Side-chain replacements in a minibinder directed at a Streptomyces McjB domain protein

The target was a microcin J25-processing protein McjB C-terminal domain-containing protein from Streptomyces, represented by the sequence: MTENGRPGPPHRALALLCAVAARPLARAGPYRIRRVLELLRRGARPATAEQVAAARHAVVTASARCAAARSCLPRSLATALLCRARGVWPTWCTGVRTEPFGAHAWVAVDGAPIGEPPHDTGYTPVITVPPLPRGP

The starting design was a minibinder of 90 residues: SPPETTELILNADELEDYISILEENDDIVGVFIKPDKNSILAEVGFENGDRIIGTLRDPDVSEERYERLLNRLLRIVMRVHFGLKDDDDQ

Co-folded model of the target and the binder:
Amino acid sequence: MTENGRPGPPHRALALLCAVAARPLARAGPYRIRRVLELLRRGARPATAEQVAAARHAVVTASARCAAARSCLPRSLATALLCRARGVWPTWCTGVRTEPFGAHAWVAVDGAPIGEPPHDTGYTPVITVPPLPRGP
Amino acid sequence: SPPETTELILNADELEDYISILEENDDIVGVFIKPDKNSILAEVGFENGDRIIGTLRDPDVSEERYERLLNRLLRIVMRVHFGLKDDDDQ
């Protein structure tokens, strides 16, 4: 980490790679996204809120494209990928609402969205990929 | 004329036909989906303000077919709300 709280060059490179990988994953469609994430979460520990927030911050600072409000799908995927690279897994979510119509993708810990404005609350989750329980 | 809301109860074949029509429709402004066991509620809004609420009711639908229908609806969600038109490989 640099003194300004931004990731240093090797950490920024990893976040950028995750952001780049997230783009084709986002275009693969919801079935393939779910399948890939369910495979990737294997062997990872459940992430803490602090770990997820750090990964999300790294993604948005390394990739201006992922920072944009309309880029929630690739941003959430890049965040989950970076968490996995760090050995942990968040709950990845996509949800929809009707009033007004909208869809959103985010990451959460124990049901709490990470890095989301409160006014985005109210989405009905339609895909979730939570951490697996720890084994014995 | 005033906007209308139409409610439909659909078996799997009927839902599949409806999804096929939606996949080619460019005037959808919103899609809401609520999956629940062997059912899916899908509310679709159109540019003219009309809404169609279709509910899958099919006790014989296989898990595999249910997942395929749900995935097709979710692809429409992604097209409409996330702007993923490049996935169509035109």
């Amino acid at each position: 980490m640099t003194e300004n709280g931004r990731p240093g060059p090797p950490h920024r490179a990893l976040a950028l790679l995750c952001a780049v990988a997230a783009r084709p994953l986002a275009r693969a469609g919801p079935y393939r996204i779910r399948r890939v994430l369910e495979l990737l979460r294997r062997g990872a520990r459940p992430a803490t809120a602090e770990q997820v927030a750090a990964a999300r911050h790294a993604v948005v600072t390394a990739s201006a494209r992922c920072a944009a409000a309309r880029s929630c799908l690739p941003r959430s995927l890049a965040t989950a990928l970076l968490c996995r690279a760090r050995g942990v897994w968040p709950t990845w979510c996509t949800g929809v609402r009707t009033e007004p119509f909208g869809a959103h993708a985010w990451v959460a810990v124990d049901g709490a969205p990470i890095g989301e404005p409160p006014h985005d609350t109210g989405y009905t989750p339609v895909i979730t990929v939570p951490p697996l329980p720890r084994g014995p | 004329s005033p906007p209308e809301t139409t409610e439909l109860i659909l078996n799997a074949d009927e839902l599949e036909d409806y999804i096929s029509i939606l996949e080619e429709n460019d005037d959808i402004v919103g899609v809401f989906i609520k999956p629940d066991k062997n059912s899916i509620l899908a509310e679709v809004g159109f540019e003219n303000g009309d809404r169609i609420i279709g509910t899958l009711r099919d006790p014989d639908v296989s898990e595999e077919r249910y997942e395929r229908l749900l995935n097709r609806l979710l692809r429409i969600v992604m097209r409409v709300h996330f702007g993923l038109k490049d996935d169509d490989d035109q």

The site comprised a helical region of the target, including Pro30, Tyr31 and Leu73, strands bearing Val96, Ala103, Val126 and Ile127, and a loop carrying Thr98, Glu99 and Phe101. The binder's second helix presented Leu74, Met78, His81 and Phe82 to this surface, while its strands contributed Phe32 and Arg51. All structures and binding outcomes described here were computed predictions, and none was measured experimentally. Each mutant was made from, and compared with, the best design so far, termed the template.

1. With tryptophan in place of Leu84, the binder's engagement with the target was predicted to be impaired. The leucine, in a loop after the second helix, had only grazed target Ala26 and Leu73. Tryptophan lay against target Arg27 and hydrogen-bonded to its backbone, so the contacts alone did not explain the decline.

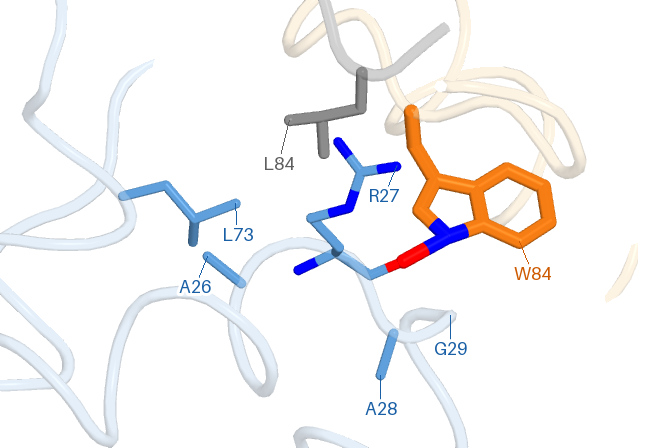
Tryptophan in place of Leu84, with the old side chain in gray, the new one in orange and target residues, including Ala26, Arg27 and Leu73, in blue. Only one of the repeated predictions is pictured each time, with dashes for its possible hydrogen bonds; the discussion ignores those that don't recur across predictions.

2. Alanine in place of Leu74 was expected to come out far behind the template. From the second helix, leucine had rested on target Pro30, Val126 and Ile127, whereas the mutant could not be placed reliably on the target. A methyl group was probably too short to cover this hydrophobic patch.

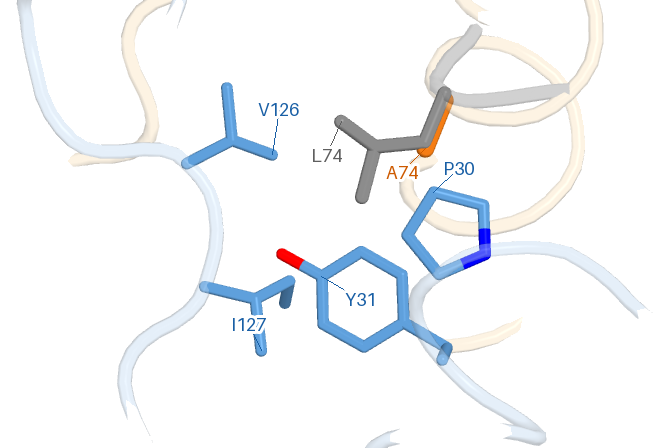
Alanine in place of Leu74, shown with target Pro30, Tyr31, Val126 and Ile127.

3. With arginine in place of Met78, predicted binding was much weaker than for the template. Methionine had reached from the second helix to target Pro30 and Leu73. Arginine kept Pro30 and hydrogen-bonded to the backbone of target Ala26 and Ala28, but gave up Leu73. Although binder Pro35 and Glu67 gained contacts with target Val126 and Tyr31, respectively, the cost of placing a charge in a nonpolar site apparently dominated.

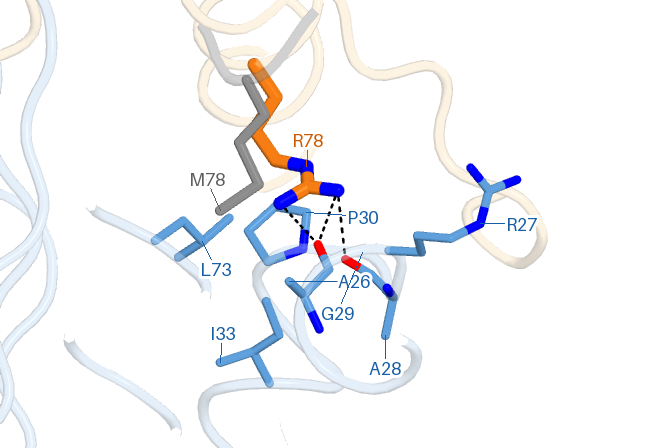
Arginine in place of Met78, shown with target Ala26, Ala28, Pro30 and Leu73.

4. By the model's reckoning, the mutant with aspartate in place of Ser20 and threonine in place of Ser39 bound as well as the template. These positions, in the first helix and third strand, had no persistent contact with the target before or after replacement. The starting design remained the template.

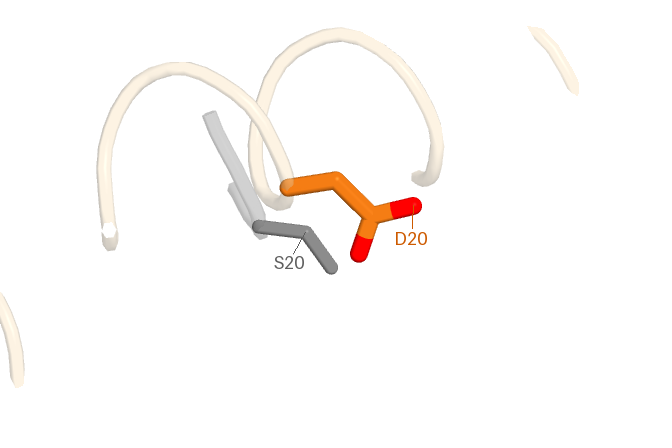
Aspartate in place of Ser20, with no target residue near enough to be drawn.

5. When the binder took on tyrosine in place of Phe32, its predicted engagement was enhanced. The ring, on the second strand, still lay against target Val96, Arg97, Thr98 and Thr124, and now also formed a hydrogen bond to Thr124. The hydroxyl thus seemed to add a polar interaction without disturbing the aromatic packing. This mutant became the template.

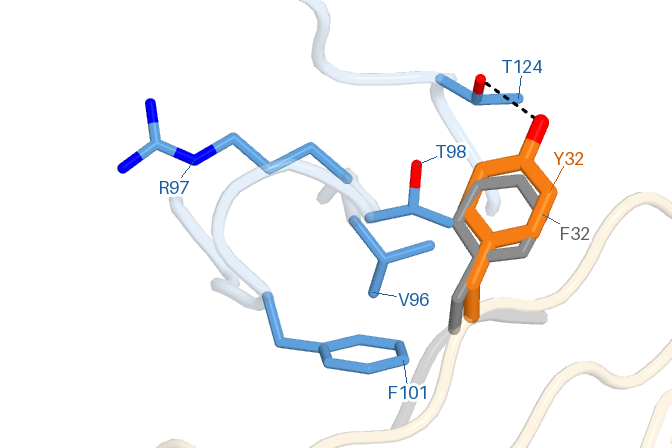
Tyrosine in place of Phe32, shown with target Val96, Arg97, Thr98 and Thr124.

6. Phenylalanine in place of Met78 was expected to finish ahead of the template. It retained methionine's contacts with target Pro30 and Leu73 and extended to Thr94 and Ile127, although binder Phe82 lost touch with target Cys72. A broad nonpolar ring probably filled this site more completely, consistent with the poor showing of arginine. The replacement was carried forward.

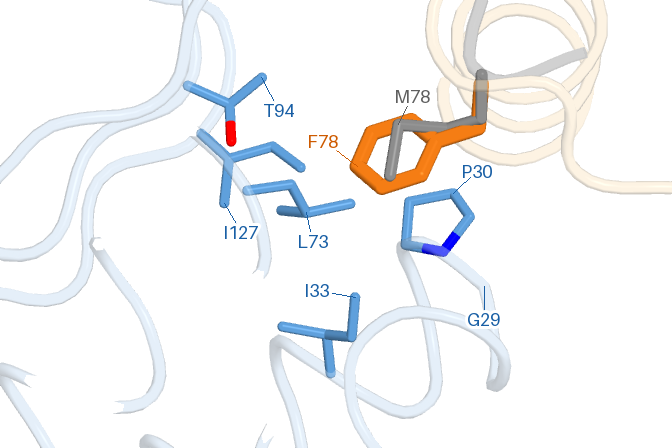
Phenylalanine in place of Met78, shown with target Pro30, Leu73, Thr94 and Ile127.

7. With leucine in place of Phe78 and tryptophan in place of His81, modelled binding was far weaker than for the template. Phenylalanine had occupied the site around target Pro30 and Leu73, and histidine had met target Phe101, Gly102 and Ala103, but no dependable arrangement emerged for the mutant. Leucine may have underfilled its site, or tryptophan crowded the target backbone; the two effects could not be separated.

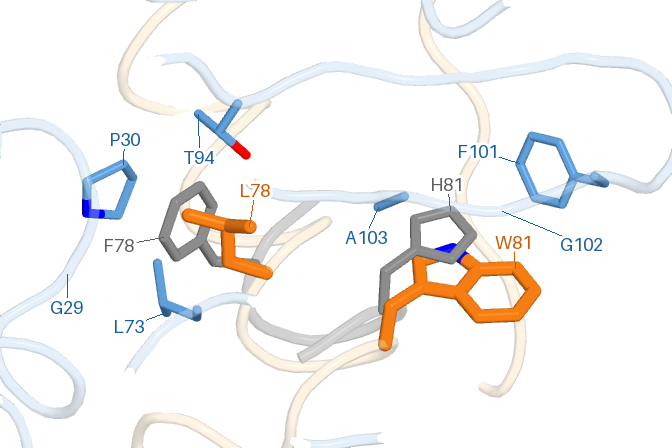
Leucine in place of Phe78 and tryptophan in place of His81, shown with target Pro30, Leu73, Phe101, Gly102 and Ala103.

8. The model judged the mutant with isoleucine in place of Glu43 and aspartate in place of His81 a stronger binder than the template. On the third strand, isoleucine kept glutamate's contact with target Phe101 but lost its hydrogen bond to Thr98. Aspartate stayed against target Gly102 and Ala103 without reaching Phe101. Elsewhere, binder Ile33 and Pro35 met target Val126, and binder Asn71 hydrogen-bonded to the backbone of target Tyr31. The binder may have seated more closely, though neither replacement could be credited alone. Both entered the template.

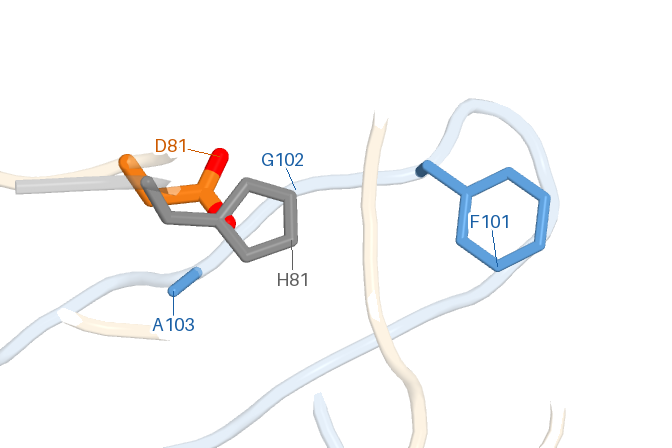
Aspartate in place of His81, shown with target Phe101, Gly102 and Ala103.

9. Given isoleucine in place of Val31 and phenylalanine in place of Gly45, the binder's engagement was predicted to be severely impaired. Both strand positions had made only marginal contact with the target, as residue 31 still did. The new ring lay on target Thr98 and Phe101, but binder Ile43 lost Phe101, and binder Arg51 lost its hydrogen bond to the Thr98 backbone and its salt bridge with target Glu99. The ring plausibly displaced these neighbours, although it was not examined alone.

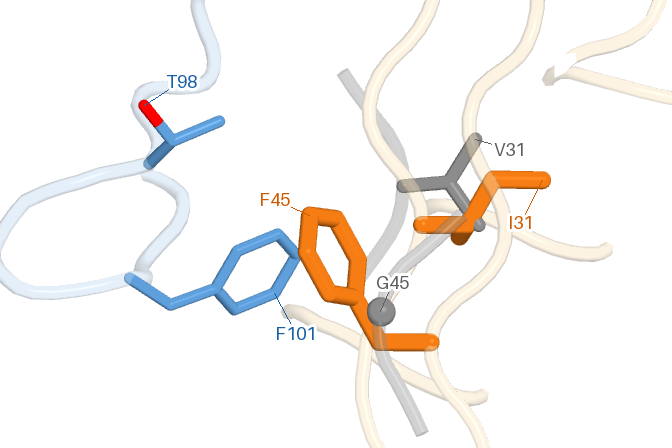
Phenylalanine in place of Gly45 and isoleucine in place of Val31, shown with target Thr98 and Phe101.

10. Isoleucine in place of Asn71, together with valine in place of Phe82, was expected to fall far behind the template. On the second helix, asparagine had bonded to the backbone of target Tyr31, and phenylalanine had nestled among target Cys72, Leu73, Thr94, Ala103 and His104. The mutant's position on the target was uncertain, and the loss of either interaction could have contributed.

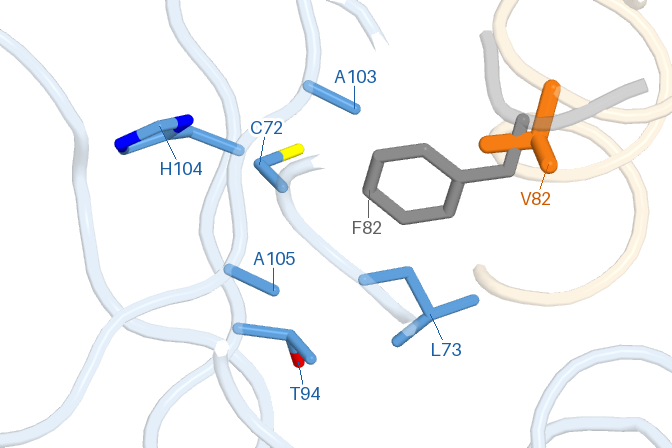
Valine in place of Phe82, shown with target Cys72, Leu73, Thr94, Ala103 and His104.

11. With glutamate in place of Val29 and histidine in place of Asp89, computed binding was about the same as for the template, which was retained. Glutamate leaned on target Phe101 from the second strand, as valine had. Histidine, in the binder's tail, abandoned aspartate's salt bridge with target Arg32, suggesting that this pairing contributed little.

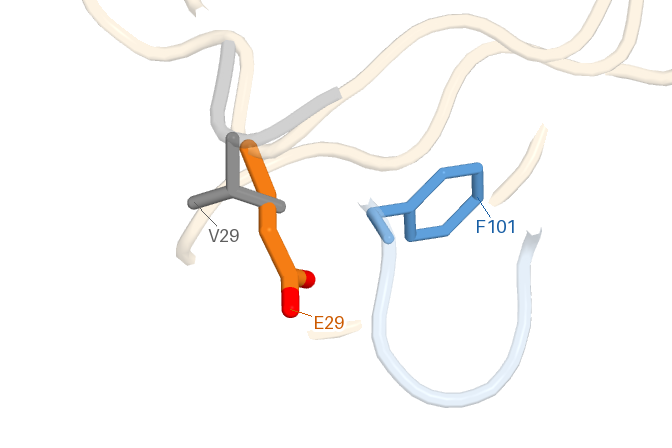
Glutamate in place of Val29, shown with target Phe101.

12. By the model's estimate, methionine in place of Asn71 gave as good a binder as the template. The hydrogen bond to the backbone of target Tyr31 gave way to packing against target Pro30, Tyr31, Arg34 and Ile127. Meanwhile, binder Phe78 exchanged target Ile127 for Gly29, and binder Phe82 lost target Thr94. Gains and losses appeared to cancel, and the replacement was not kept.

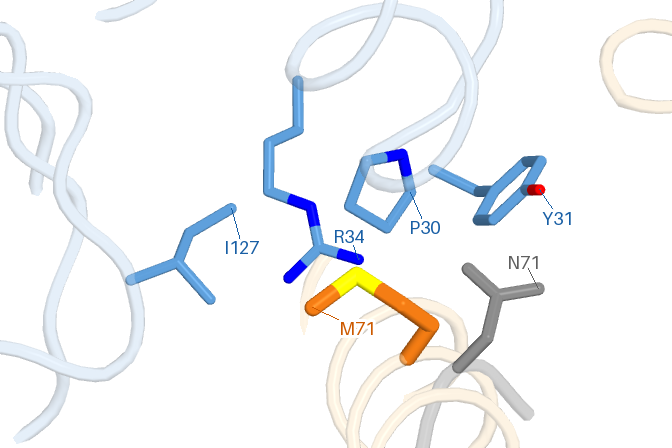
Methionine in place of Asn71, shown with target Pro30, Tyr31, Arg34 and Ile127.

13. When the binder carried glutamate in place of Asp89, its engagement was predicted to be preserved. Despite having the same charge, glutamate kept neither the salt bridge with target Arg32 nor any other lasting contact. The bridge again appeared dispensable, as is common for pairings on a flexible tail, and the template stood.

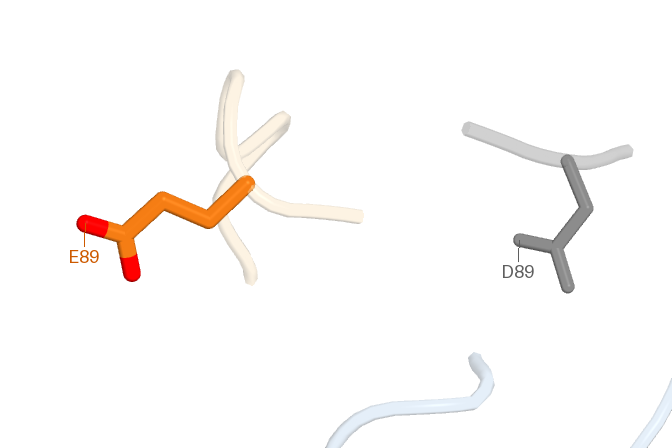
Glutamate in place of Asp89, with the old binder laid onto the new pose and no target residue near enough to be drawn.

14. Leucine in place of Pro35 was expected to come out level with the template. Proline, on the second strand, had rested against target Val126, which leucine only brushed. Close packing at this position therefore seemed unnecessary, but the replacement offered no advantage and was not adopted.

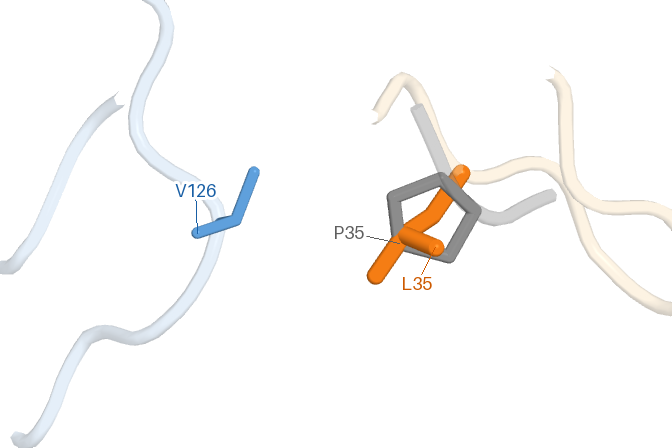
Leucine in place of Pro35, shown with target Val126.

15. With valine in place of Phe82 as the sole replacement, predicted binding was far weaker than for the template. Valine maintained none of the ring's contacts around target Leu73, Ala103 and His104, and the binder shifted. Its Leu84 moved from target Arg27 to Ala103, its Ile33 left target Val126, and its Asn71 lost the bond to target Tyr31. The ring evidently helped to anchor the helix, and its removal could have sufficed to explain mutant 10.

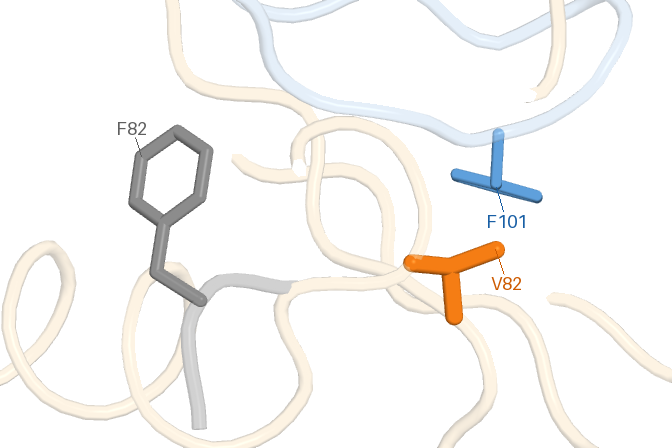
Valine in place of Phe82, with the old binder laid onto the new pose and target Phe101 drawn.

16. The model rated the mutant with valine in place of Ile43 and asparagine in place of Asp89 as good a binder as the template. Valine kept the contact with target Phe101 and also touched Thr98, while asparagine let go of target Arg32. Either branched hydrophobic residue seemed adequate at position 43, and the template was unchanged.

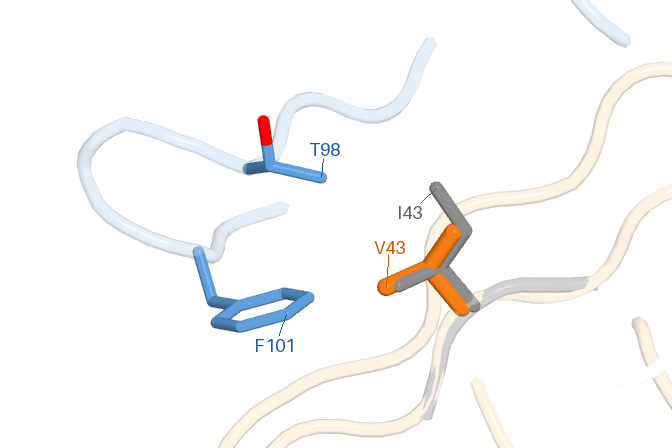
Valine in place of Ile43, shown with target Thr98 and Phe101.

17. With phenylalanine restored in place of Tyr32, engagement with the target was predicted to be preserved. The ring still covered target Val96, Arg97, Thr98 and Thr124, but without the hydrogen bond to Thr124. The benefit seen in mutant 5 was thus not apparent in this later background, for reasons the contacts did not reveal. Tyrosine was retained.

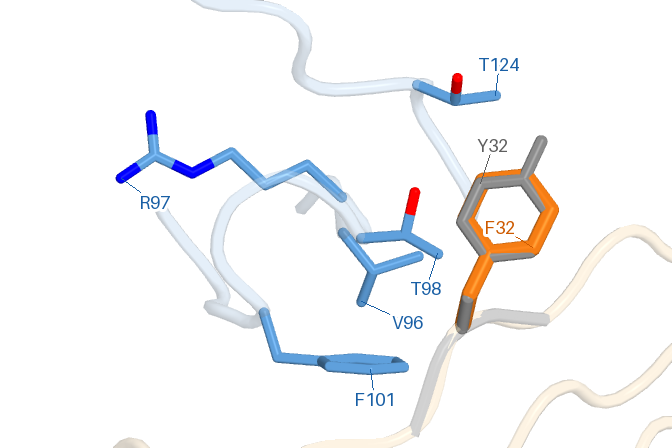
Phenylalanine in place of Tyr32, shown with target Val96, Arg97, Thr98 and Thr124.

18. Arginine in place of Phe82, combined with glutamate in place of Gln90, was expected to trail the template by a wide margin. Arginine vacated the ring's site and merely skimmed target Arg70, with which the previously unengaged terminal residue now formed a salt bridge. Binder Asp81 bonded to the backbone of target Ala103, and binder Leu84 moved from target Arg27 to Leu73 and Ala103. However, binder Asn71 lost its bond to target Tyr31, and binder Phe78 lost target Ile127. In light of mutant 15, removal of the ring was the likelier cause.

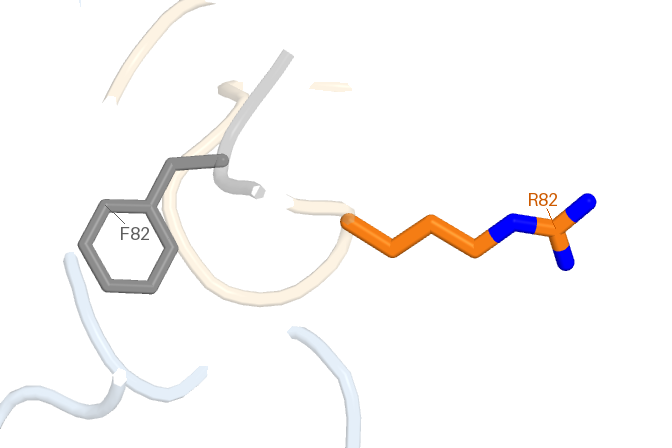
Arginine in place of Phe82, with the old binder laid onto the new pose and no target residue near enough to be drawn.

The best design overall was mutant 8, which carried Tyr32, Ile43, Phe78 and Asp81 and was predicted to bind far better than the starting design: SPPETTELILNADELEDYISILEENDDIVGVYIKPDKNSILAIVGFENGDRIIGTLRDPDVSEERYERLLNRLLRIVFRVDFGLKDDDDQ

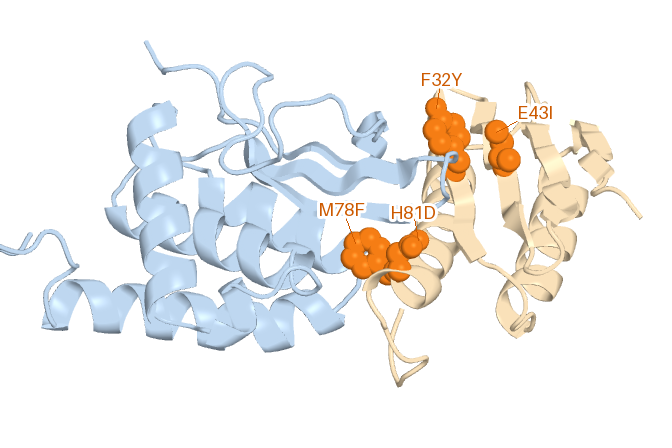
The final complex, with the target in pale blue, the binder in pale orange and the side chains that differ from the start as orange spheres.

Taken together, the predictions favored large nonpolar side chains along the binder's second helix: leucine at 74 against target Pro30, Val126 and Ile127, phenylalanine at 78 against target Pro30 and Leu73, and phenylalanine at 82 against target Leu73, Ala103 and His104. On the binder's strands, they favored an aromatic ring at 32 over target Val96 to Thr98, with tyrosine equal to or better than phenylalanine. Isoleucine at 43, beside target Phe101, and aspartate at 81 were favored as a pair, and valine also appeared to serve at 43. Binder positions 29, 35, 71 and 89 allowed some variation. The predictions disfavored alanine at 74, arginine at 78, loss of the ring at 82 and tryptophan at 84. Less certainly, since the replacements came in pairs, they also argued against leucine at 78 with tryptophan at 81, and against bulk at 45, which accompanied the loss of binder Arg51's polar contacts with target Thr98 and Glu99.